# Walking through nanobody substitutions against a DUF4440 domain-containing protein

The target is a DUF4440 domain-containing protein from unclassified Nocardioides.

Target sequence: MSGAVPTDPGTAADRAAIRRLLESHLESWNRGDLDALLDTYLQDESVRYASARTVIHGIERVRERFREAYPDRSRLGELRYEGLEIALAGRADAVVFGRARISREGLEDSVSLFSLHLFKRGGQWWIAADHTSA

The binder is a nanobody, and both chains are numbered sequentially as shown.

Starting nanobody sequence: QVQLQESGGGLVQAGGSLRLSCAASRSLFGEYVMNWYRQPPGMQRELVATITDEGFTFYADSVKGRFTISRDRARNTVYLQMNSLKPEDTGVYYCNAVVLDSRTGELYNYWGQGTQVTVSS

The two are predicted to dock like this:
Amino acid sequence: MSGAVPTDPGTAADRAAIRRLLESHLESWNRGDLDALLDTYLQDESVRYASARTVIHGIERVRERFREAYPDRSRLGELRYEGLEIALAGRADAVVFGRARISREGLEDSVSLFSLHLFKRGGQWWIAADHTSA
Amino acid sequence: QVQLQESGGGLVQAGGSLRLSCAASRSLFGEYVMNWYRQPPGMQRELVATITDEGFTFYADSVKGRFTISRDRARNTVYLQMNSLKPEDTGVYYCNAVVLDSRTGELYNYWGQGTQVTVSS
Repeated sequence: MSGAVPTDPGTAADRAAIRRLLESHLESWNRGDLDALLDTYLQDESVRYASARTVIHGIERVRERFREAYPDRSRLGELRYEGLEIALAGRADAVVFGRARISREGLEDSVSLFSLHLFKRGGQWWIAADHTSA
Repeated sequence: QVQLQESGGGLVQAGGSLRLSCAASRSLFGEYVMNWYRQPPGMQRELVATITDEGFTFYADSVKGRFTISRDRARNTVYLQMNSLKPEDTGVYYCNAVVLDSRTGELYNYWGQGTQVTVSS
């Protein structure tokens, strides 16, 4: 359903920057580097992290939750993103959605729909909200 | 397959309101997010609002505070309430569903045909 309108060069640059952010986020998860992982999020109180029925506000509370949930690398598993769609919402906002697959030794893969709300601040893209059902 | 049908578009004076509806032809299985996009004349399609399966919402900065996305699961319908409309809100509005089919594990992307919204000054 893409329109026939040519891609704006600024839009192409934003999509490329968002892809690099997602790659960094994914690489950090897969090497077990929670600090680098959480550095891809906005570093203030506006961040929302939604899991199941709970919403955590603020980057420091998100860091606490990740330390509790993932005390070591083995608890993270291997994450892959599949079927990514990057939906721009003007020049400074975007949503990314797709399929998140987590593989853990001895277990069947976990597959969930995820969405990330991204904000561009100070010339960089950041995760402002994270909703992952897994 | 799932078909999405938008309705509620039209011509409205600046400052006015419209409510768009997007009806799905059948219940969606699994996890899904519903989106509204718009395509202004001669411009690229852009995301306007998102509602996730668990009810979290996202709005483009340009519509925040004026537009509200909501969902009626019983009617398989998503709404976009548009208040304080401006001429720059003019465009074709598209409903979109991104669905993880729980039976197959496959990701599907469904689009409606679009409904025209024209805001006159």

Every structure and every verdict on binding below was computed, by scoring interfaces in predicted structures, and none was measured.

## Round 1: Y32L

Y32 sits in CDR1, the first of the nanobody's three binding loops. In the starting design it only grazed the target's L113. The substitution replaced a polar aromatic ring with a smaller, greasy, branched side chain.

Predicted affinity fell sharply, so the starting design remained the best design so far. L32 still grazed L113, but contacts elsewhere disappeared: the binder's E31 lost its hydrogen bond to target S133, Q44 lost one to the backbone of P6, and L107 no longer touched G83. Losing the aromatic ring may have disturbed the loop, although the direct contact hardly changed.

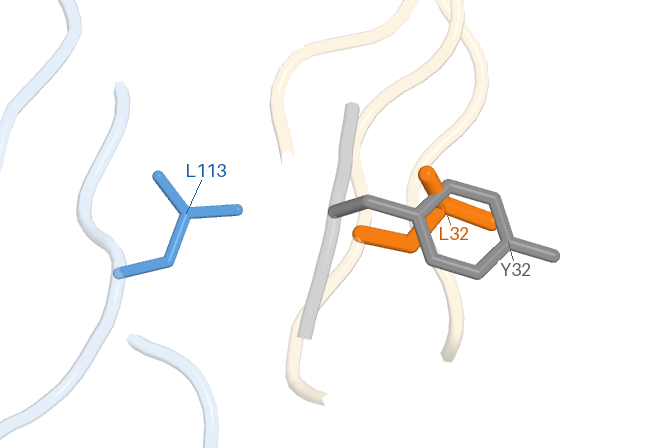
Y32L with the target's L113; the old side chain is gray, the new one orange and the target residue blue. Throughout, dashed lines are the polar contacts of just the one model drawn; the description keeps to bonds found in a majority of the models.

## Round 2: N35S

N35, also in CDR1, packed against F97, an aromatic residue on one of the target's strands. Serine is polar too, but shorter.

The substitution was predicted to be very harmful, and it was not carried forward. S35 had no lasting contact with the target, and the whole nanobody settled into a shifted position. Y37 came away from A87, and L47 lost its backbone-to-backbone hydrogen bond with L88. The likely reason is size: serine is probably too short to fill the space beside F97.

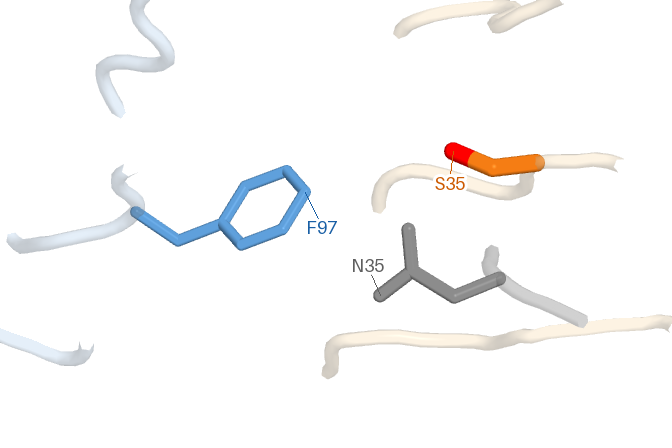
N35S, shown with the target's F97.

## Round 3: N109D

N109 lies in CDR3, the third binding loop, where it lightly touched the target's E85. Aspartate is almost the same size as asparagine but carries a negative charge.

Predicted binding was reduced, and the best design so far stayed as it was. D109 kept no steady contact with the target. Since E85 is also negatively charged, repulsion between the two is a reasonable inference.

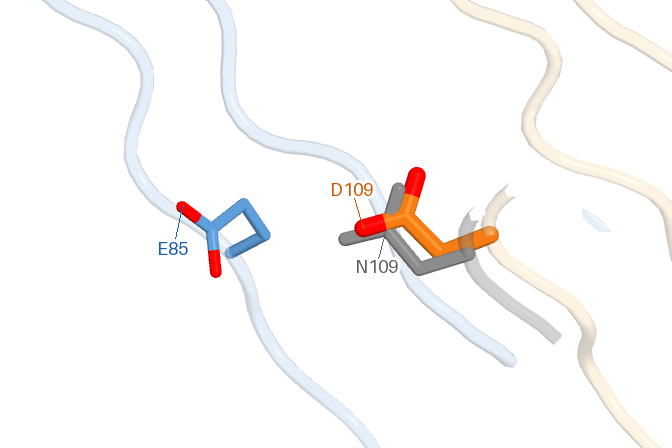
N109D, shown with the target's E85.

## Round 4: L100F

L100, in CDR3, packed against four target residues: R99, V111, S112 and L113. Phenylalanine is also hydrophobic, but it is larger and has a flat ring.

Predicted affinity dropped by a large margin, and L100 was kept. The model could not place this variant reliably, so its new contacts cannot be read. The ring may simply be too bulky for the space leucine occupied.

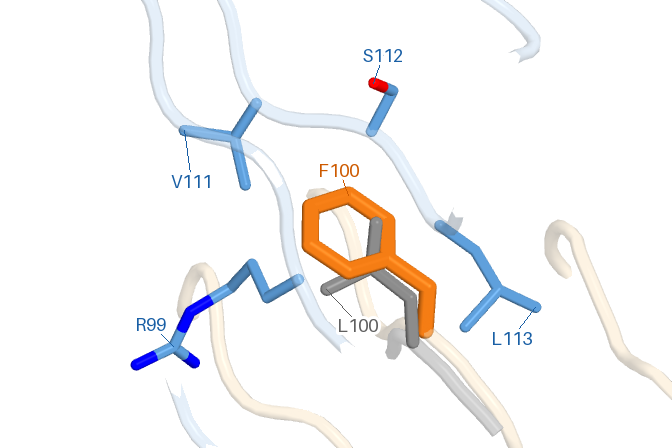
L100F laid onto the earlier design's pose, with the target's R99, V111, S112 and L113.

## Round 5: L100I

The same leucine was then replaced by isoleucine. The two side chains have the same atoms and are equally greasy, but isoleucine branches closer to the backbone. The contacts at stake were again R99, V111, S112 and L113 of the target.

This substitution, too, was predicted to diminish binding greatly, and the best design so far was unchanged. Once more the modelled placement was too uncertain to interpret. With hydrophobicity preserved, the side chain's shape is the likelier problem, which would also fit the result for phenylalanine.

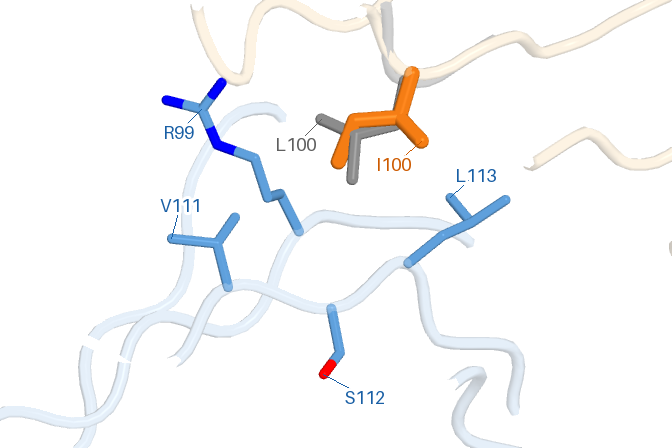
L100I, shown with the target's R99, V111, S112 and L113.

## Round 6: E106R

E106, in CDR3, made slight contact with the target's R99. The substitution turned a negative side chain into a longer, positive one.

Predicted affinity was lower, and E106 stayed. R106 touched R99 just as lightly as before, so the amount of contact does not account for the fall. Charge might: glutamate can attract R99, whereas a second arginine should repel it.

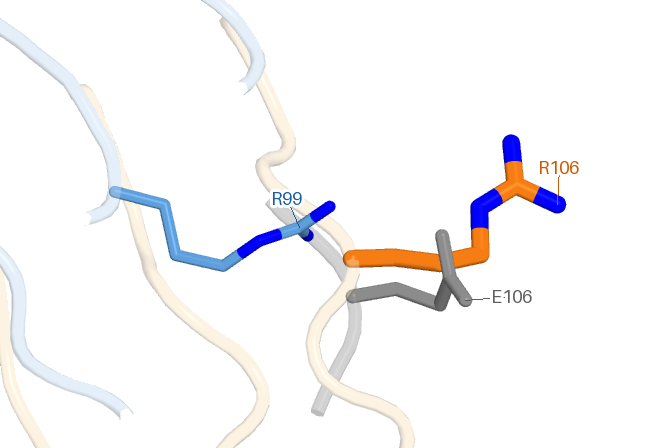
E106R, shown with the target's R99.

## Round 7: L107F

L107, in CDR3, packed against two target glycines, G83 and G98. Phenylalanine put a larger aromatic group in its place.

Predicted binding was greatly reduced, and the leucine was retained. No dependable placement emerged for F107, leaving its contacts unknown. The extra bulk may not fit here, but the model offers no clear view of why.

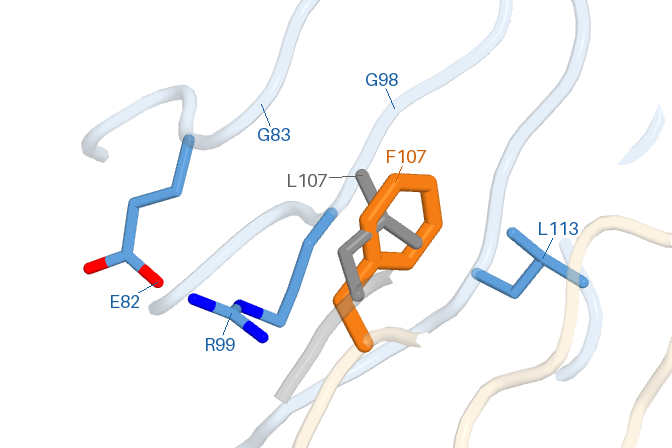
L107F, shown with the target's E82, G83, G98, R99 and L113.

## Round 8: V98I

V98 sits near the start of CDR3 and only brushed the target's L113. Isoleucine is a close relative of valine, longer by one carbon.

The substitution was predicted to boost binding strongly, and it became part of the best design so far. I98 now packed against the target's F97, while E31 lost its hydrogen bond to S133. The added carbon probably gives the side chain enough reach to bury more greasy surface against that aromatic ring.

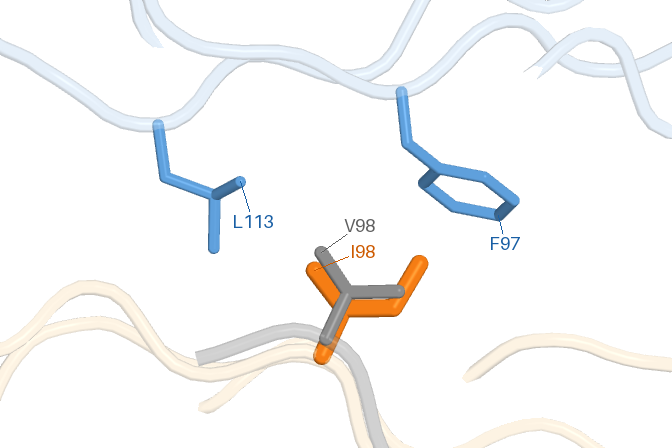
V98I, shown with the target's F97 and L113.

## Round 9: G105L

With I98 in place, attention moved to G105 in CDR3. Its backbone formed a hydrogen bond to the target's R99, and as a glycine it had no side chain to contribute. Leucine added a sizeable hydrophobic one.

Predicted affinity fell, and the glycine was kept. The backbone hydrogen bond survived, and L105 even gained packing against V111. The contacts therefore do not explain the loss; one possibility is that the loop needs glycine's flexibility.

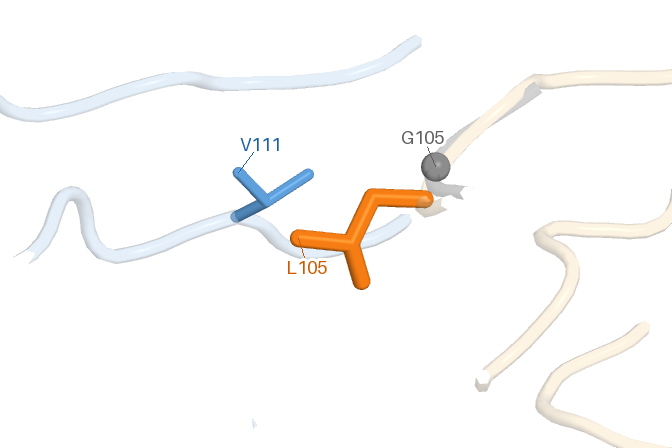
G105L, shown with the target's V111.

## Round 10: N35R

N35 came up again, still packed against the target's F97. This time the replacement was arginine, much longer and positively charged.

It was predicted to be severely harmful, and the design with N35 and I98 went forward. The model gave no trustworthy position for R35, so its contacts are unknown. Arginine is probably too large here, just as serine seemed too small.

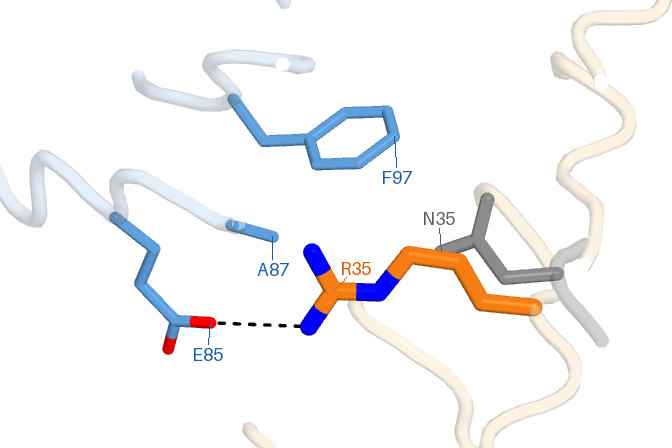
N35R, shown with the target's E85, A87 and F97.

## Round 11: Y32H

Y32 still grazed the target's L113. Histidine, unlike the leucine tried earlier, keeps an aromatic ring, though a smaller and more polar one.

Predicted binding was improved, and H32 joined I98 in the best design so far. H32 touched L113 as lightly as tyrosine had. Nearby, the binder's E46 began packing against A89 while A60 stopped doing so, which is close to an even exchange. These contacts do not really explain the gain.

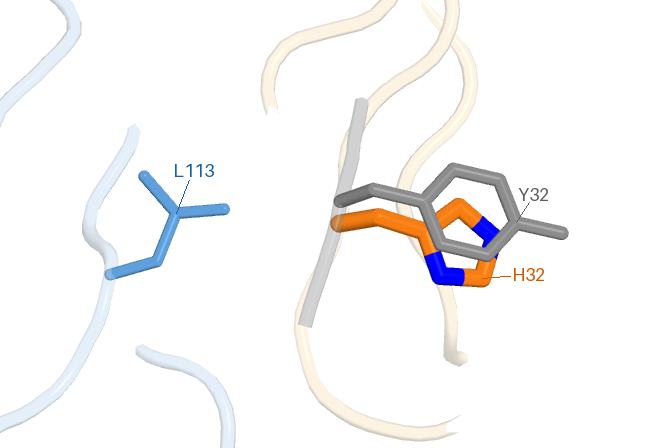
Y32H, shown with the target's L113.

## Round 12: F58A

F58, in CDR2, the second binding loop, packed against V95 and H117 on the target's strands. Alanine removed the ring and left a single methyl group.

Predicted affinity fell steeply, and F58 was retained. A58 still met H117 but lost V95. Other contacts loosened as well: E46 and L47 both left A89, and T50 left F97, while V33 gained L113. The loss of a large aromatic surface is the probable cause.

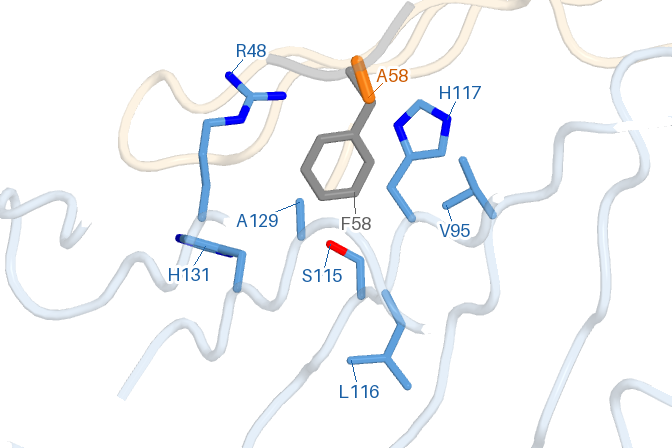
F58A, shown with the target's R48, V95, S115, L116, H117, A129 and H131.

## Round 13: T50I

T50, in CDR2, packed against the target's F97. Isoleucine is somewhat larger than threonine and swaps its hydroxyl group for more hydrocarbon.

The substitution was predicted to diminish binding badly, so T50 stayed. I50 lost F97 and only skimmed H131. Around it, L47 gave up both its packing on A87 and its backbone hydrogen bond with L88, and F56 turned from H131 to A52 and R53. The extra bulk may have pushed neighbouring residues out of place.

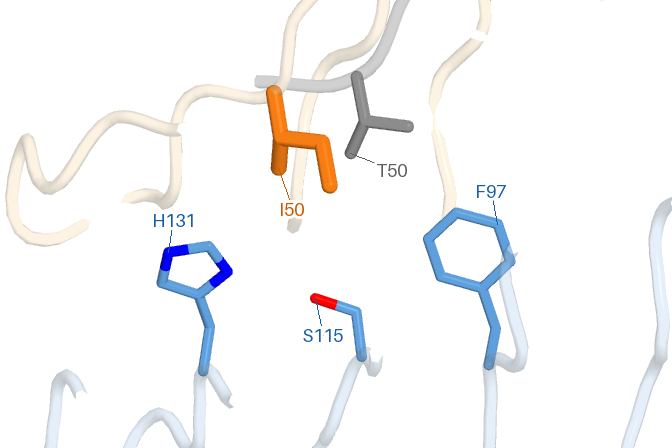
T50I, shown with the target's F97, S115 and H131.

## Round 14: T57D

T57, in CDR2, made a hydrogen bond to the target's R48 through its backbone. Aspartate introduced a negative charge close to that positive residue.

Predicted binding was unchanged, and T57 was kept. The backbone hydrogen bond remained, but no salt bridge to R48 appeared. Elsewhere V33 gained L113 and T50 lost F97. Because the main contact here belongs to the backbone, it makes sense that the side chain mattered little.

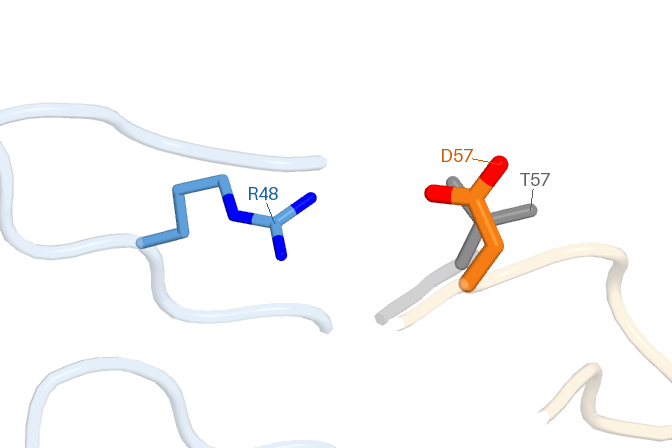
T57D, shown with the target's R48.

## Round 15: D53R

D53, in CDR2, formed a hydrogen bond to the target's S133. Arginine reversed the charge and added considerable length.

The substitution was predicted to be harmless but no better, so D53 remained. R53 barely met S133, yet the neighbouring E54 picked up a hydrogen bond to that same serine and also packed against A52. That replacement contact may have offset the loss.

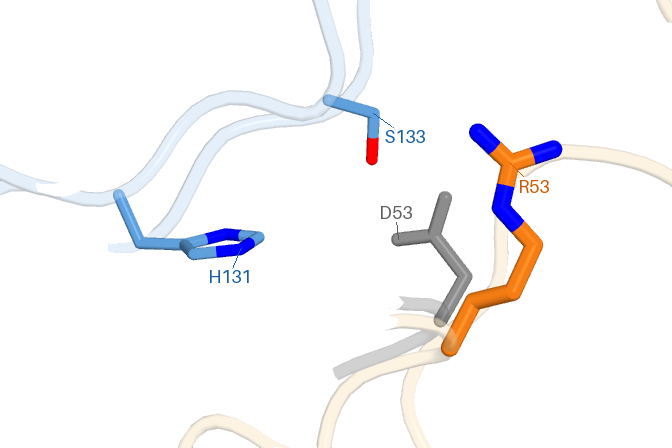
D53R, shown with the target's H131 and S133.

## Round 16: L107R

In the best design so far, L107 packed against the target's G98 and R99. Arginine replaced this compact hydrophobic side chain with a long, positive one, within reach of the acidic E85.

Predicted affinity was far lower, and the leucine was kept again. R107 did form a salt bridge with E85 and a hydrogen bond to the backbone of G83, but packing on G98 and R99 was gone, and D61 no longer packed against D93. The new polar contacts evidently did not make up for the change; placing a positive charge near R99 may have added to the cost.

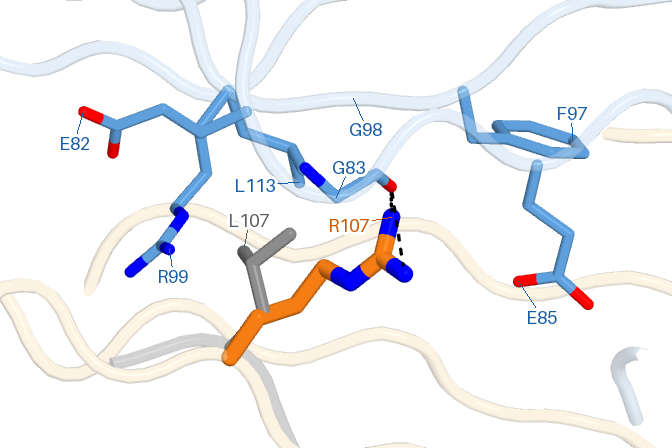
L107R, shown with the target's E82, G83, E85, F97, G98, R99 and L113.

## Round 17: F56G

F56, in CDR2, packed against five target residues: R48, A50, V55, A129 and H131. Glycine removed the side chain entirely.

Predicted binding was reduced, and F56 stayed. G56 had no steady contact with the target. A60 regained A89 as E46 lost it, a minor exchange beside the loss of all five contacts. The missing aromatic surface is the likely explanation.

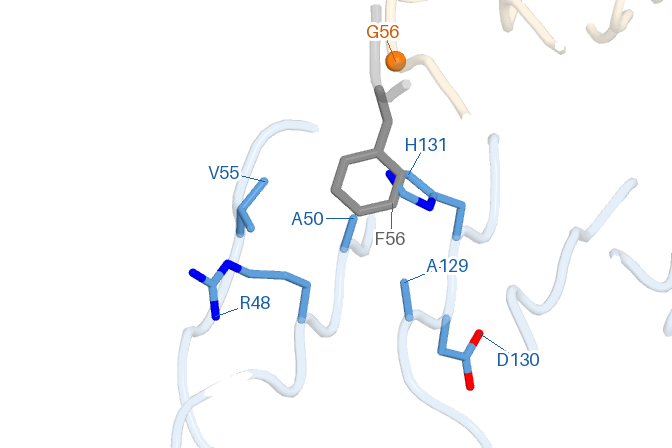
F56G, shown with the target's R48, A50, V55, A129, D130 and H131.

## The final design

The overall best design carries two substitutions, V98I and Y32H, and its predicted affinity is far higher than that of the starting nanobody.

Final nanobody sequence: QVQLQESGGGLVQAGGSLRLSCAASRSLFGEHVMNWYRQPPGMQRELVATITDEGFTFYADSVKGRFTISRDRARNTVYLQMNSLKPEDTGVYYCNAIVLDSRTGELYNYWGQGTQVTVSS

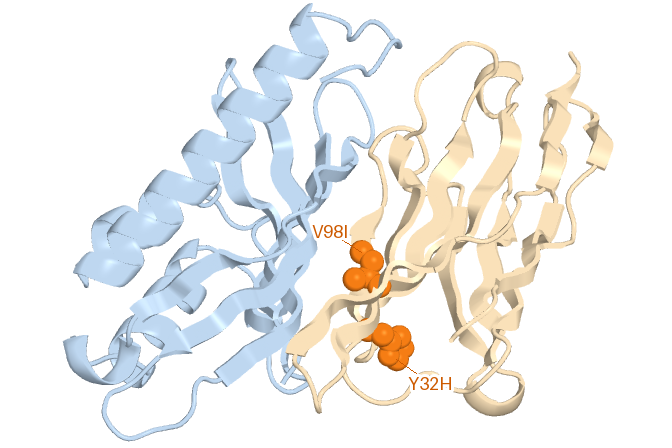
The whole final complex, with the target pale blue, the binder pale orange and the side chains that differ from the start shown as orange spheres.

## What this target wants from a binder

The predictions favor a well-fitted hydrophobic surface. In CDR3, they favor leucine at 100, facing R99, V111, S112 and L113, and leucine at 107, near G98 and R99. Similar greasiness was not enough at either position: phenylalanine failed at both, and isoleucine failed at 100. At 98, isoleucine is preferred to valine, probably because it reaches F97.

F97 is also met by N35 and T50, where size appears to matter. Both shorter and longer replacements were harmful at 35, and a bulkier, greasier one was harmful at 50. In CDR2, aromatic side chains are favored at 56 and 58, where cutting them down to glycine or alanine cost predicted affinity.

Charge deserves care around the edges. The predictions disfavor a negative side chain at 109, near E85, and a positive one at 106, near R99. A new salt bridge is no guarantee of improvement, as arginine at 107 showed. Glycine is favored at 105, and histidine at 32, though the contacts explain neither preference well. Positions 53 and 57 look more forgiving, since a change of charge at each left predicted binding about the same.